# Designing a nanobody against a Cupriavidus YggL family protein

The target was a YggL family protein from Cupriavidus: MKGAKRYNCRQRKKLRVGEFQEMGFEFSAELASDALALDRDDLIDSFLDEAVEANALLMGGGINDGVLAGFIISGALRGSVTPEQRQAVEQWLQASSIYENVQVRPLRDAWHGWS

The starting nanobody, numbered sequentially rather than by an antibody scheme, was: EVQLVESGGGLVQPGGSLRLSCAASGRKGSVKSMAWFRQAPGQEREFVAGIDIYGGRELYADSVRGRFTNSRDNSKNTLYLQMNSLRAEDTAVYYCAASRIVVLFPNFSPDHFSYWGQGTLVTVSS

The two are predicted to dock like this:
């Protein structure tokens, strides 16, 4: 953001910057070749139930061309993903026989810089 | 499973208005985002407007910005689309879509939505 104007607390909360920055992370995982025949919706539902929502998280993304990929944010209003929550998702994917080449990126801003 | 039922389509003259409704039922507590798409004859389904439940982020296609307004009644799990200043190019079947995933940034792909309604026809004609 250009310019020198500082925001007050109410403005920072509305804009989700400063102490109100909300963090999330990008991820990807490839379906193993023997998992390509599985129902994509069932796979997404299992991931959402067991890895995402079970850890109080939300996901944007899906499975395209045999790759589960997306962005995960906190399910808490105004919350950030913690390193422990990120690790839990990564561990779930790495423990799965369905997914390979798991990549879970560092935490980053969930609201800004998406273009 | 989530079931979506659209209503409110019809025939209207250019410059007129319509209000579409999409009622969600079934496993509605798991829905995280809802959106409107449309498909004109011979064209691919295109994003019109959407809203996520998490951050209240509203997204609009450029072709409808300023003319269409979406809103959601969370108590009834119903999505509305107020369409004003309608034009002939708005003629299409309008579909309601829902997902267990959030829309985090401009995403106009139908591939992000798992549940679809049957569609409601909007015809804008003199």
């Amino acid at each position: 953001m250009k310019g020198a104007k500082r925001y007050n607390c109410r403005q920072r909360k509305k804009l989700r910057v400063g102490e109100f920055q909300e963090m999330g992370f990008e991820f990807s995982a490839e379906l193993a070749s023997d998992a390509l025949a599985l129902d994509r919706d069932d796979l997404i539902d299992s991931f959402l139930d067991e890895a995402v929502e079970a850890n109080a998280l939300l996901m944007g993304g899906g499975i395209n061309d045999g790759v589960l990929a997306g962005f995960i944010i906190s399910g808490a209003l105004r919350g950030s993903v913690t390193p422990e929550q990120r690790q839990a998702v990564e561990q779930w994917l790495q423990a799965s026989s369905i997914y390979e080449n798991v990549q879970v990126r560092p935490l980053r801003d969930a609201w800004h810089g998406w273009s | 499973e989530v079931q979506l039922v659209e209503s409110g389509g019809g025939l209207v003259q250019p410059g007129g208005s319509l209000r579409l409704s999409c009622a969600a039922s079934g496993r509605k507590g798991s829905v995280k985002s809802m959106a409107w798409f449309r498909q004109a004859p011979g064209q691919e389904r295109e994003f019109v407007a959407g809203i996520d439940i998490y951050g209240g982020r509203e997204l609009y296609a450029d072709s409808v910005r300023g003319r269409f307004t979406n809103s959601r009644d969370n108590s009834k799990n119903t999505l509305y689309l107020q369409m004003n200043s309608l034009r002939a190019e708005d003629t299409a079947v309008y579909y309601c879509a829902a997902s267990r995933i959030v829309v985090l940034f401009p995403n106009f792909s139908p591939d992000h939505f798992s549940y679809w309604g049957q569609g409601t026809l909007v015809t804008v004609s003199s």

Every structure and every verdict on binding here was computed, and none was measured.

## 1. R57L

The binder's R57, in CDR2, rested against the target's W111. Changing it to leucine left predicted affinity about level. L57 made no consistent contact, which suggests that the arginine's contact had been worth little. The starting design was kept.

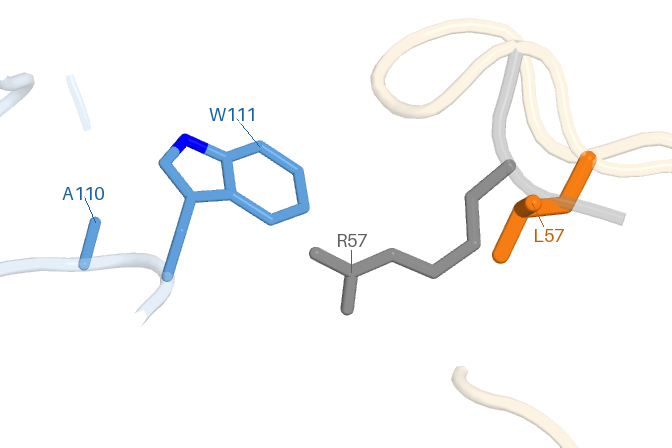
R57L near target A110 and W111, with the old side chain in gray, the new one in orange and target residues in blue. Throughout, dashed lines are the polar contacts of just the one model drawn; some don't hold up in repeat predictions, and the text doesn't count them.

## 2. R27Y/K32N/F105L

In the binder's CDR1, R27 grazed target D45 and D49, and K32 lay against target L58. F105, in CDR3, had no regular partner. Predicted affinity fell, and the mutant could not be placed reliably on the target. Removing positive charge near an acidic surface may have hurt, but the changes could not be judged separately.

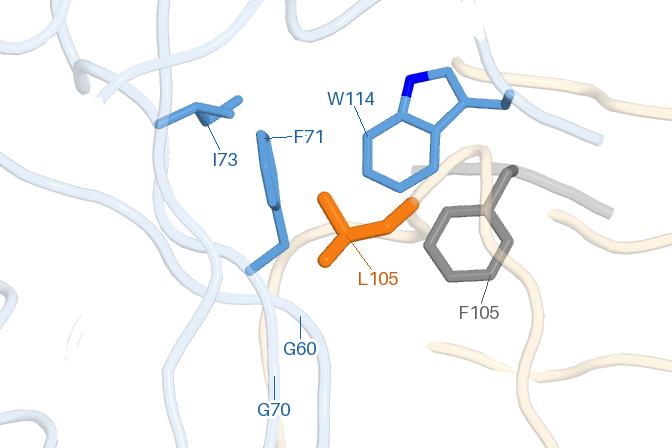
F105L with target G60, G70, F71, I73 and W114.

## 3. Y54L/R100K/F105I

The binder's Y54, in CDR2, touched target L58, I73 and W111. Its R100, in CDR3, formed salt bridges with target D45, D49 and E53 and leaned on L48, while F105 had no steady contact.

The calculation disfavored this mutant and gave it no dependable pose. Lysine keeps the charge but lacks arginine's broad, flat hydrogen-bonding group. That may have mattered, though either of the other changes could also have been responsible.

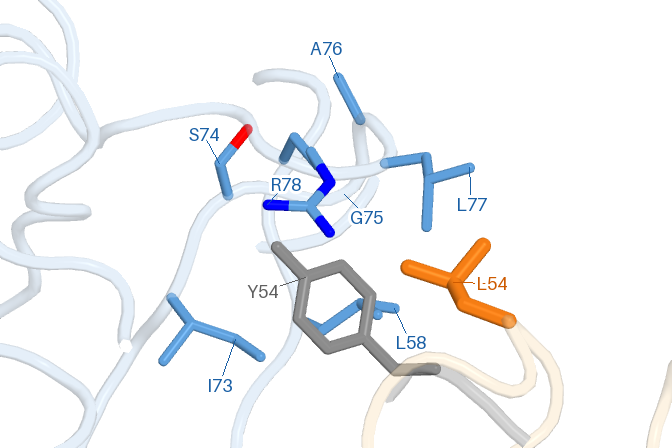
Y54L beside target L58 and the stretch from I73 to R78.

## 4. L104T

The binder's L104, in CDR3, packed against target F71. With the smaller, more polar threonine there, the design ranked about the same. T104 found no lasting partner, and the binder's V102 lost its contact with target L58. Neither contact seemed essential, but the change brought no gain and was set aside.

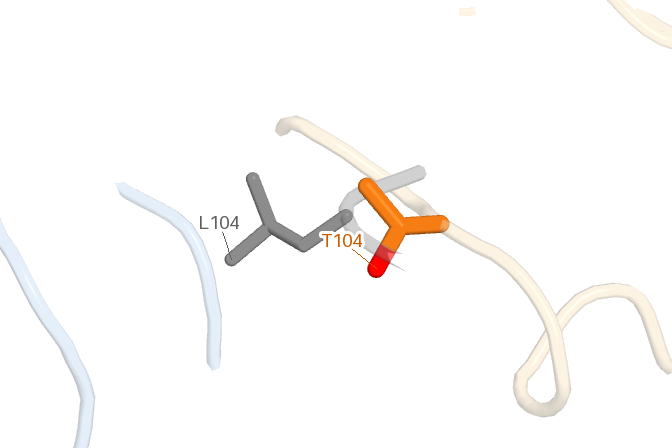
L104T, with the old binder laid onto the new pose and no target residue close enough to draw.

## 5. R100D

This change reversed the charge of the binder residue that paired with target D45, D49 and E53. Predicted affinity fell steeply, and no trustworthy pose emerged. A short, negative side chain cannot make those salt bridges and would probably be repelled by this acidic helical surface.

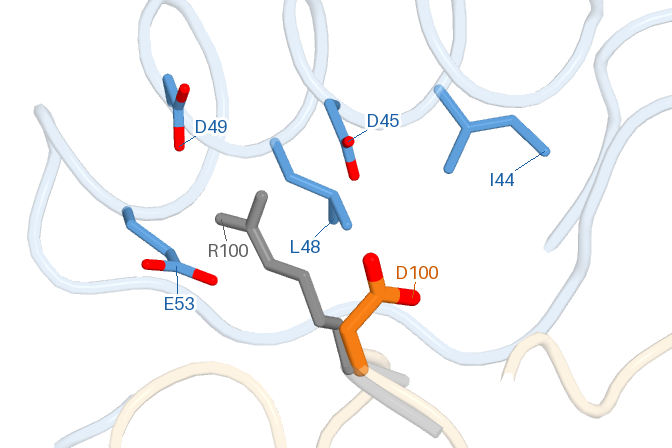
R100D laid onto the earlier design's pose, with target I44, D45, L48, D49 and E53.

## 6. R100S/F105L

Serine replaced the binder's salt-bridging R100, and leucine replaced F105, which had no stable contact. The predicted effect was strongly negative, and the binder's placement became uncertain. Serine has neither the charge nor the reach to stand in for arginine, making it the likelier cause, although F105L was never tested alone.

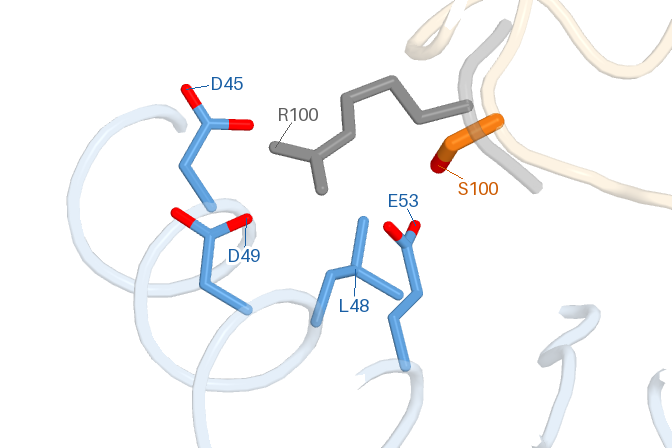
R100S laid onto the earlier design's pose, with target D45, L48, D49 and E53.

## 7. K32N/R100I

Both changes removed a positive charge from the binder: K32 had touched target L58, and R100 had engaged the acidic patch and L48. This mutant ranked far worse and had no reliable pose. Lost electrostatic attraction was a plausible reason, but this pair alone could not show which change mattered.

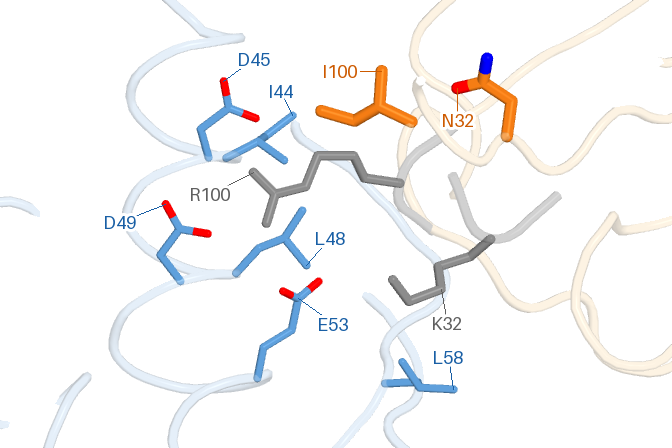
R100I and K32N with target I44, D45, L48, D49, E53 and L58.

## 8. R100I

Here isoleucine alone replaced the arginine that bridged target D45, D49 and E53 and packed on L48. The change was predicted to impair binding severely, again leaving the pose unresolved. R100I was therefore enough for a large loss without K32N. A hydrophobic side chain might suit L48, but apparently could not make up for the salt bridges.

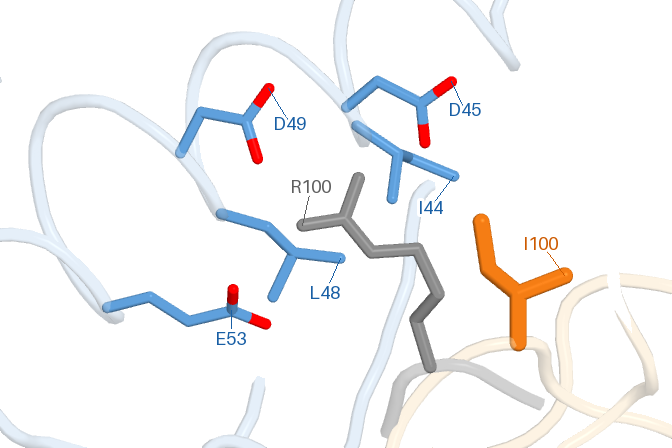
R100I with target I44, D45, L48, D49 and E53.

## 9. R100N/F105V

Asparagine took the place of the binder's R100 opposite the acidic patch, and valine that of the unengaged F105. The calculation heavily disfavored the pair and could not settle on a pose. Asparagine can donate hydrogen bonds, but it is short and neutral, so it probably could not do arginine's job. The share of F105V remained unknown.

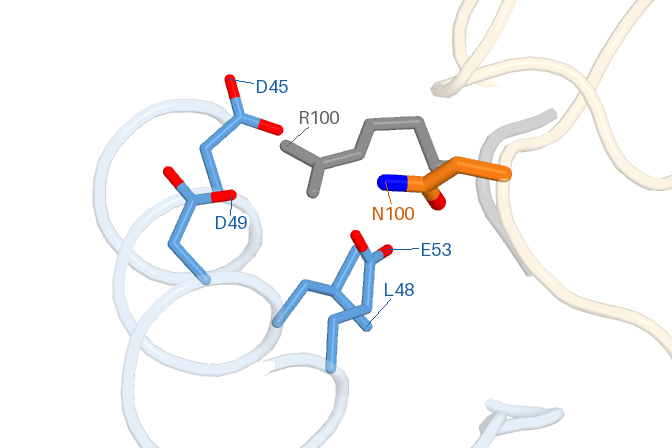
R100N laid onto the earlier design's pose, with target D45, L48, D49 and E53.

## 10. H112N

The binder's H112, in CDR3, had no persistent contact with the target. The predicted effect of asparagine was neutral. N112 made no steady contact either, as might be expected at a position that contributes little to the interface. The starting design remained the best design so far.

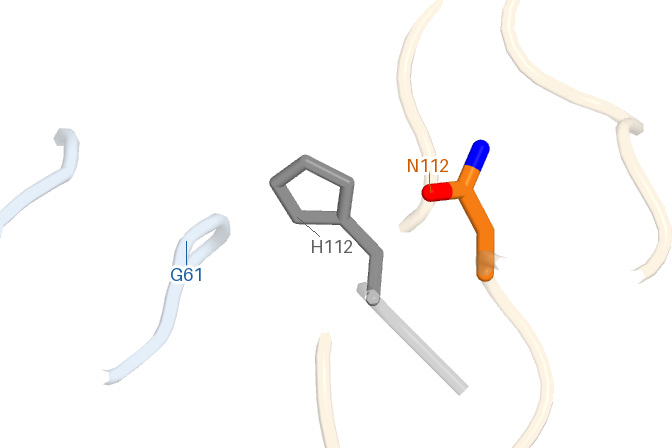
H112N with target G61.

## 11. Y54R/R57H/R100V

The binder's Y54 had packed on target L58, I73 and W111, R57 on W111, and R100 on L48 alongside its salt bridges. Predicted affinity dropped sharply, with no credible pose. Valine resembles the isoleucine already tried at position 100, so R100V could explain the result by itself. Little could be learned about the CDR2 changes.

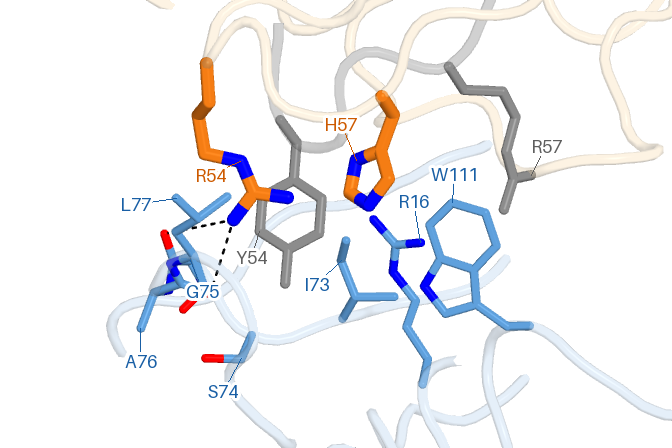
Y54R and R57H with target R16, I73 through L77, and W111.

## 12. Y54P/I101L

The binder's Y54 touched target L58, I73 and W111, and I101, in CDR3, touched M59. Predicted affinity rose, and this mutant became the best design so far.

P54 kept only the contact with L58, while L101 held on to M59 and also reached L48. Leucine branches farther from the backbone than isoleucine, which may have helped it span the target's helix and strand. Proline may have stiffened CDR2. Neither change was isolated, but the tyrosine's wider contacts were dispensable in this combination.

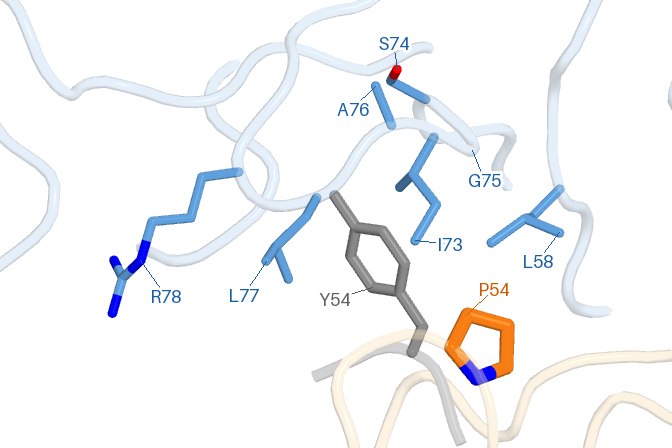
Y54P beside target L58 and residues I73 through R78.

## 13. R27Y/K32G

In the design carrying Y54P/I101L, the binder's R27 formed salt bridges with target D45 and D49. K32 paired with target E53 and lay against L58.

Replacing both ranked far worse, and the binder could no longer be positioned with confidence. As in mutant 2, CDR1 had lost positive charge facing the acidic patch, which was the likely cost. Glycine may also have loosened the loop.

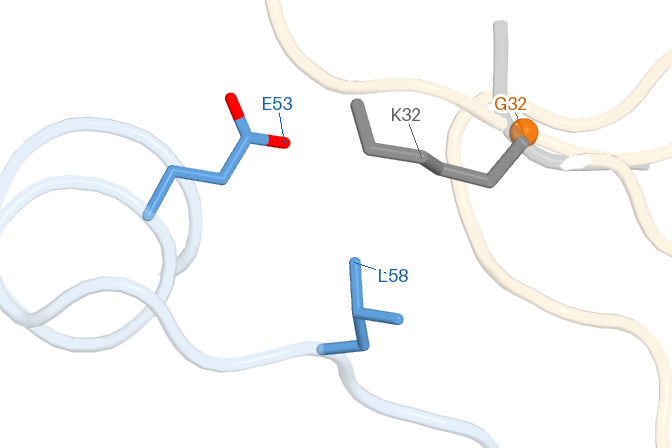
K32G laid onto the earlier design's pose, with target E53 and L58.

## 14. V102F

The binder's V102 packed on target L58 and M59 and made a backbone-to-backbone hydrogen bond with M59. Phenylalanine was favored by the calculation and was carried forward with Y54P/I101L.

F102 kept all of that and extended to target G60, F71 and I73. The ring probably covered a hydrophobic area of the strands that valine was too small to fill, with G60 leaving room because it has no side chain. Elsewhere, binder L101 gained target I44 and binder L104 gained target G61, while K32 lost its salt bridge with E53.

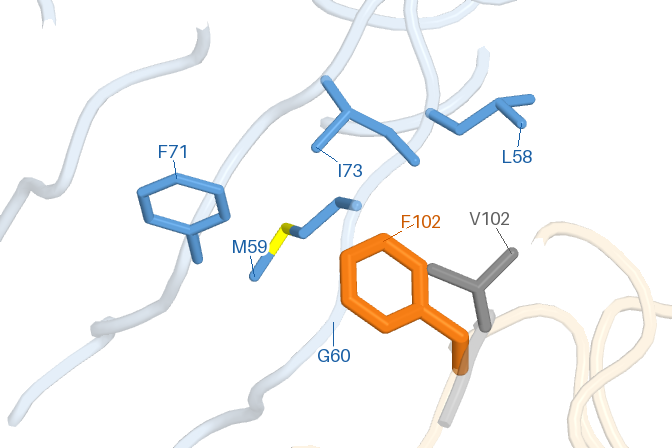
V102F with target L58, M59, G60, F71 and I73.

## 15. R100H

In the best design so far, the binder's R100 still paired with target D45, D49 and E53 and touched L48. Histidine there had a large negative predicted effect and yielded no convincing pose. It is shorter than arginine and mostly uncharged at neutral pH, so it probably could not sustain the salt bridges. Even the improved packing nearby did not compensate.

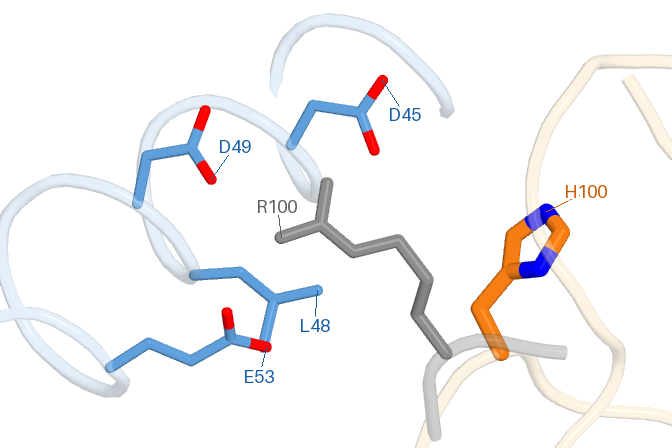
R100H with target D45, L48, D49 and E53.

## 16. G55Y/S114K/Y115H

The binder's G55, in CDR2, only brushed target W111. In CDR3, S114 hydrogen-bonded to target D41, and Y115 made marginal contact with D45. Together the changes were predicted to improve binding greatly, and all were carried forward.

Y55 packed against target A110 and W111 and hydrogen-bonded to the backbone of A110. K114 lay along D41 and formed a salt bridge with D45. H115 had no steady partner, and binder R27 gained a salt bridge with target E53. The gain plausibly came from an aromatic ring against the target's loop and more positive charge at its acidic helix, though no change was tested alone.

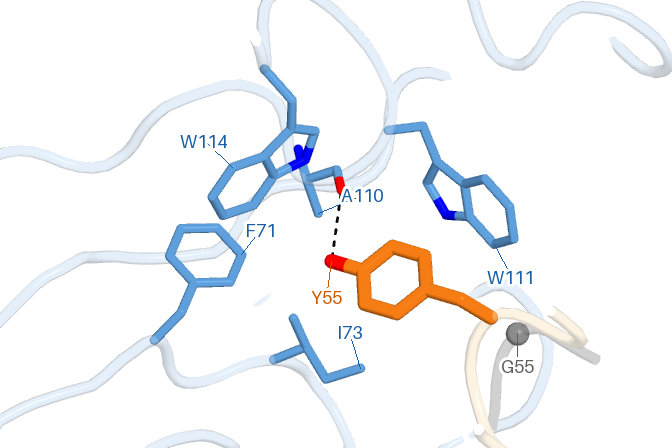
G55Y with target F71, I73, A110, W111 and W114.

## 17. L104P

By now the binder's L104 rested on target G60 and G61. With proline there, predicted affinity fell, so leucine stayed. P104 touched G60 but no longer G61. Threonine had been tolerated in the starting design, so lost packing may not be the whole explanation. Proline's restricted backbone may have distorted CDR3 close to F102.

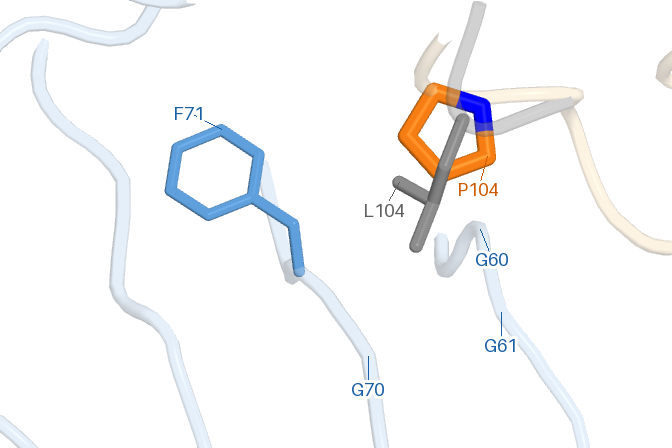
L104P with target G60, G61, G70 and F71.

## What the predictions favor

The best design overall was mutant 16, which carried Y54P/G55Y/I101L/V102F/S114K/Y115H. It ranked far better than the start and had a confidently predicted interface.

Its sequence was: EVQLVESGGGLVQPGGSLRLSCAASGRKGSVKSMAWFRQAPGQEREFVAGIDIPYGRELYADSVRGRFTNSRDNSKNTLYLQMNSLRAEDTAVYYCAASRLFVLFPNFSPDHFKHWGQGTLVTVSS

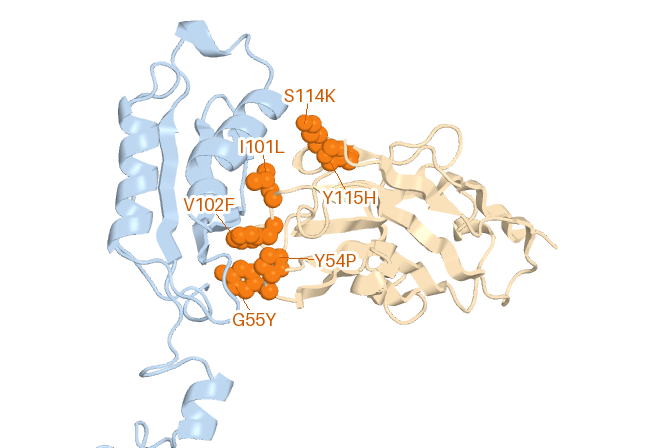
The final complex, with the target in pale blue, the binder in pale orange and side chains that differ from the start as orange spheres.

The predictions favor long, positive side chains facing the target's acidic helical surface. The clearest case is binder R100, which paired with target D45, D49 and E53. Binder K114 against D45 and R27 against E53 fit the same pattern, though they were only tested in combinations.

Beside that patch, the predictions favor hydrophobic packing. Binder F102, the only improvement traced to a single change, covered the target's strands from L58 to G60 and at F71 and I73, keeping the backbone hydrogen bond to M59. Leucine at binder position 101 linked target I44, L48 and M59, and a tyrosine at binder position 55 met target A110 and W111. Binder positions 57 and 112 tolerated the changes tried.

The calculation argues against replacing R100, especially with an acidic or neutral residue, against removing both R27 and K32 from CDR1, and against proline at binder position 104.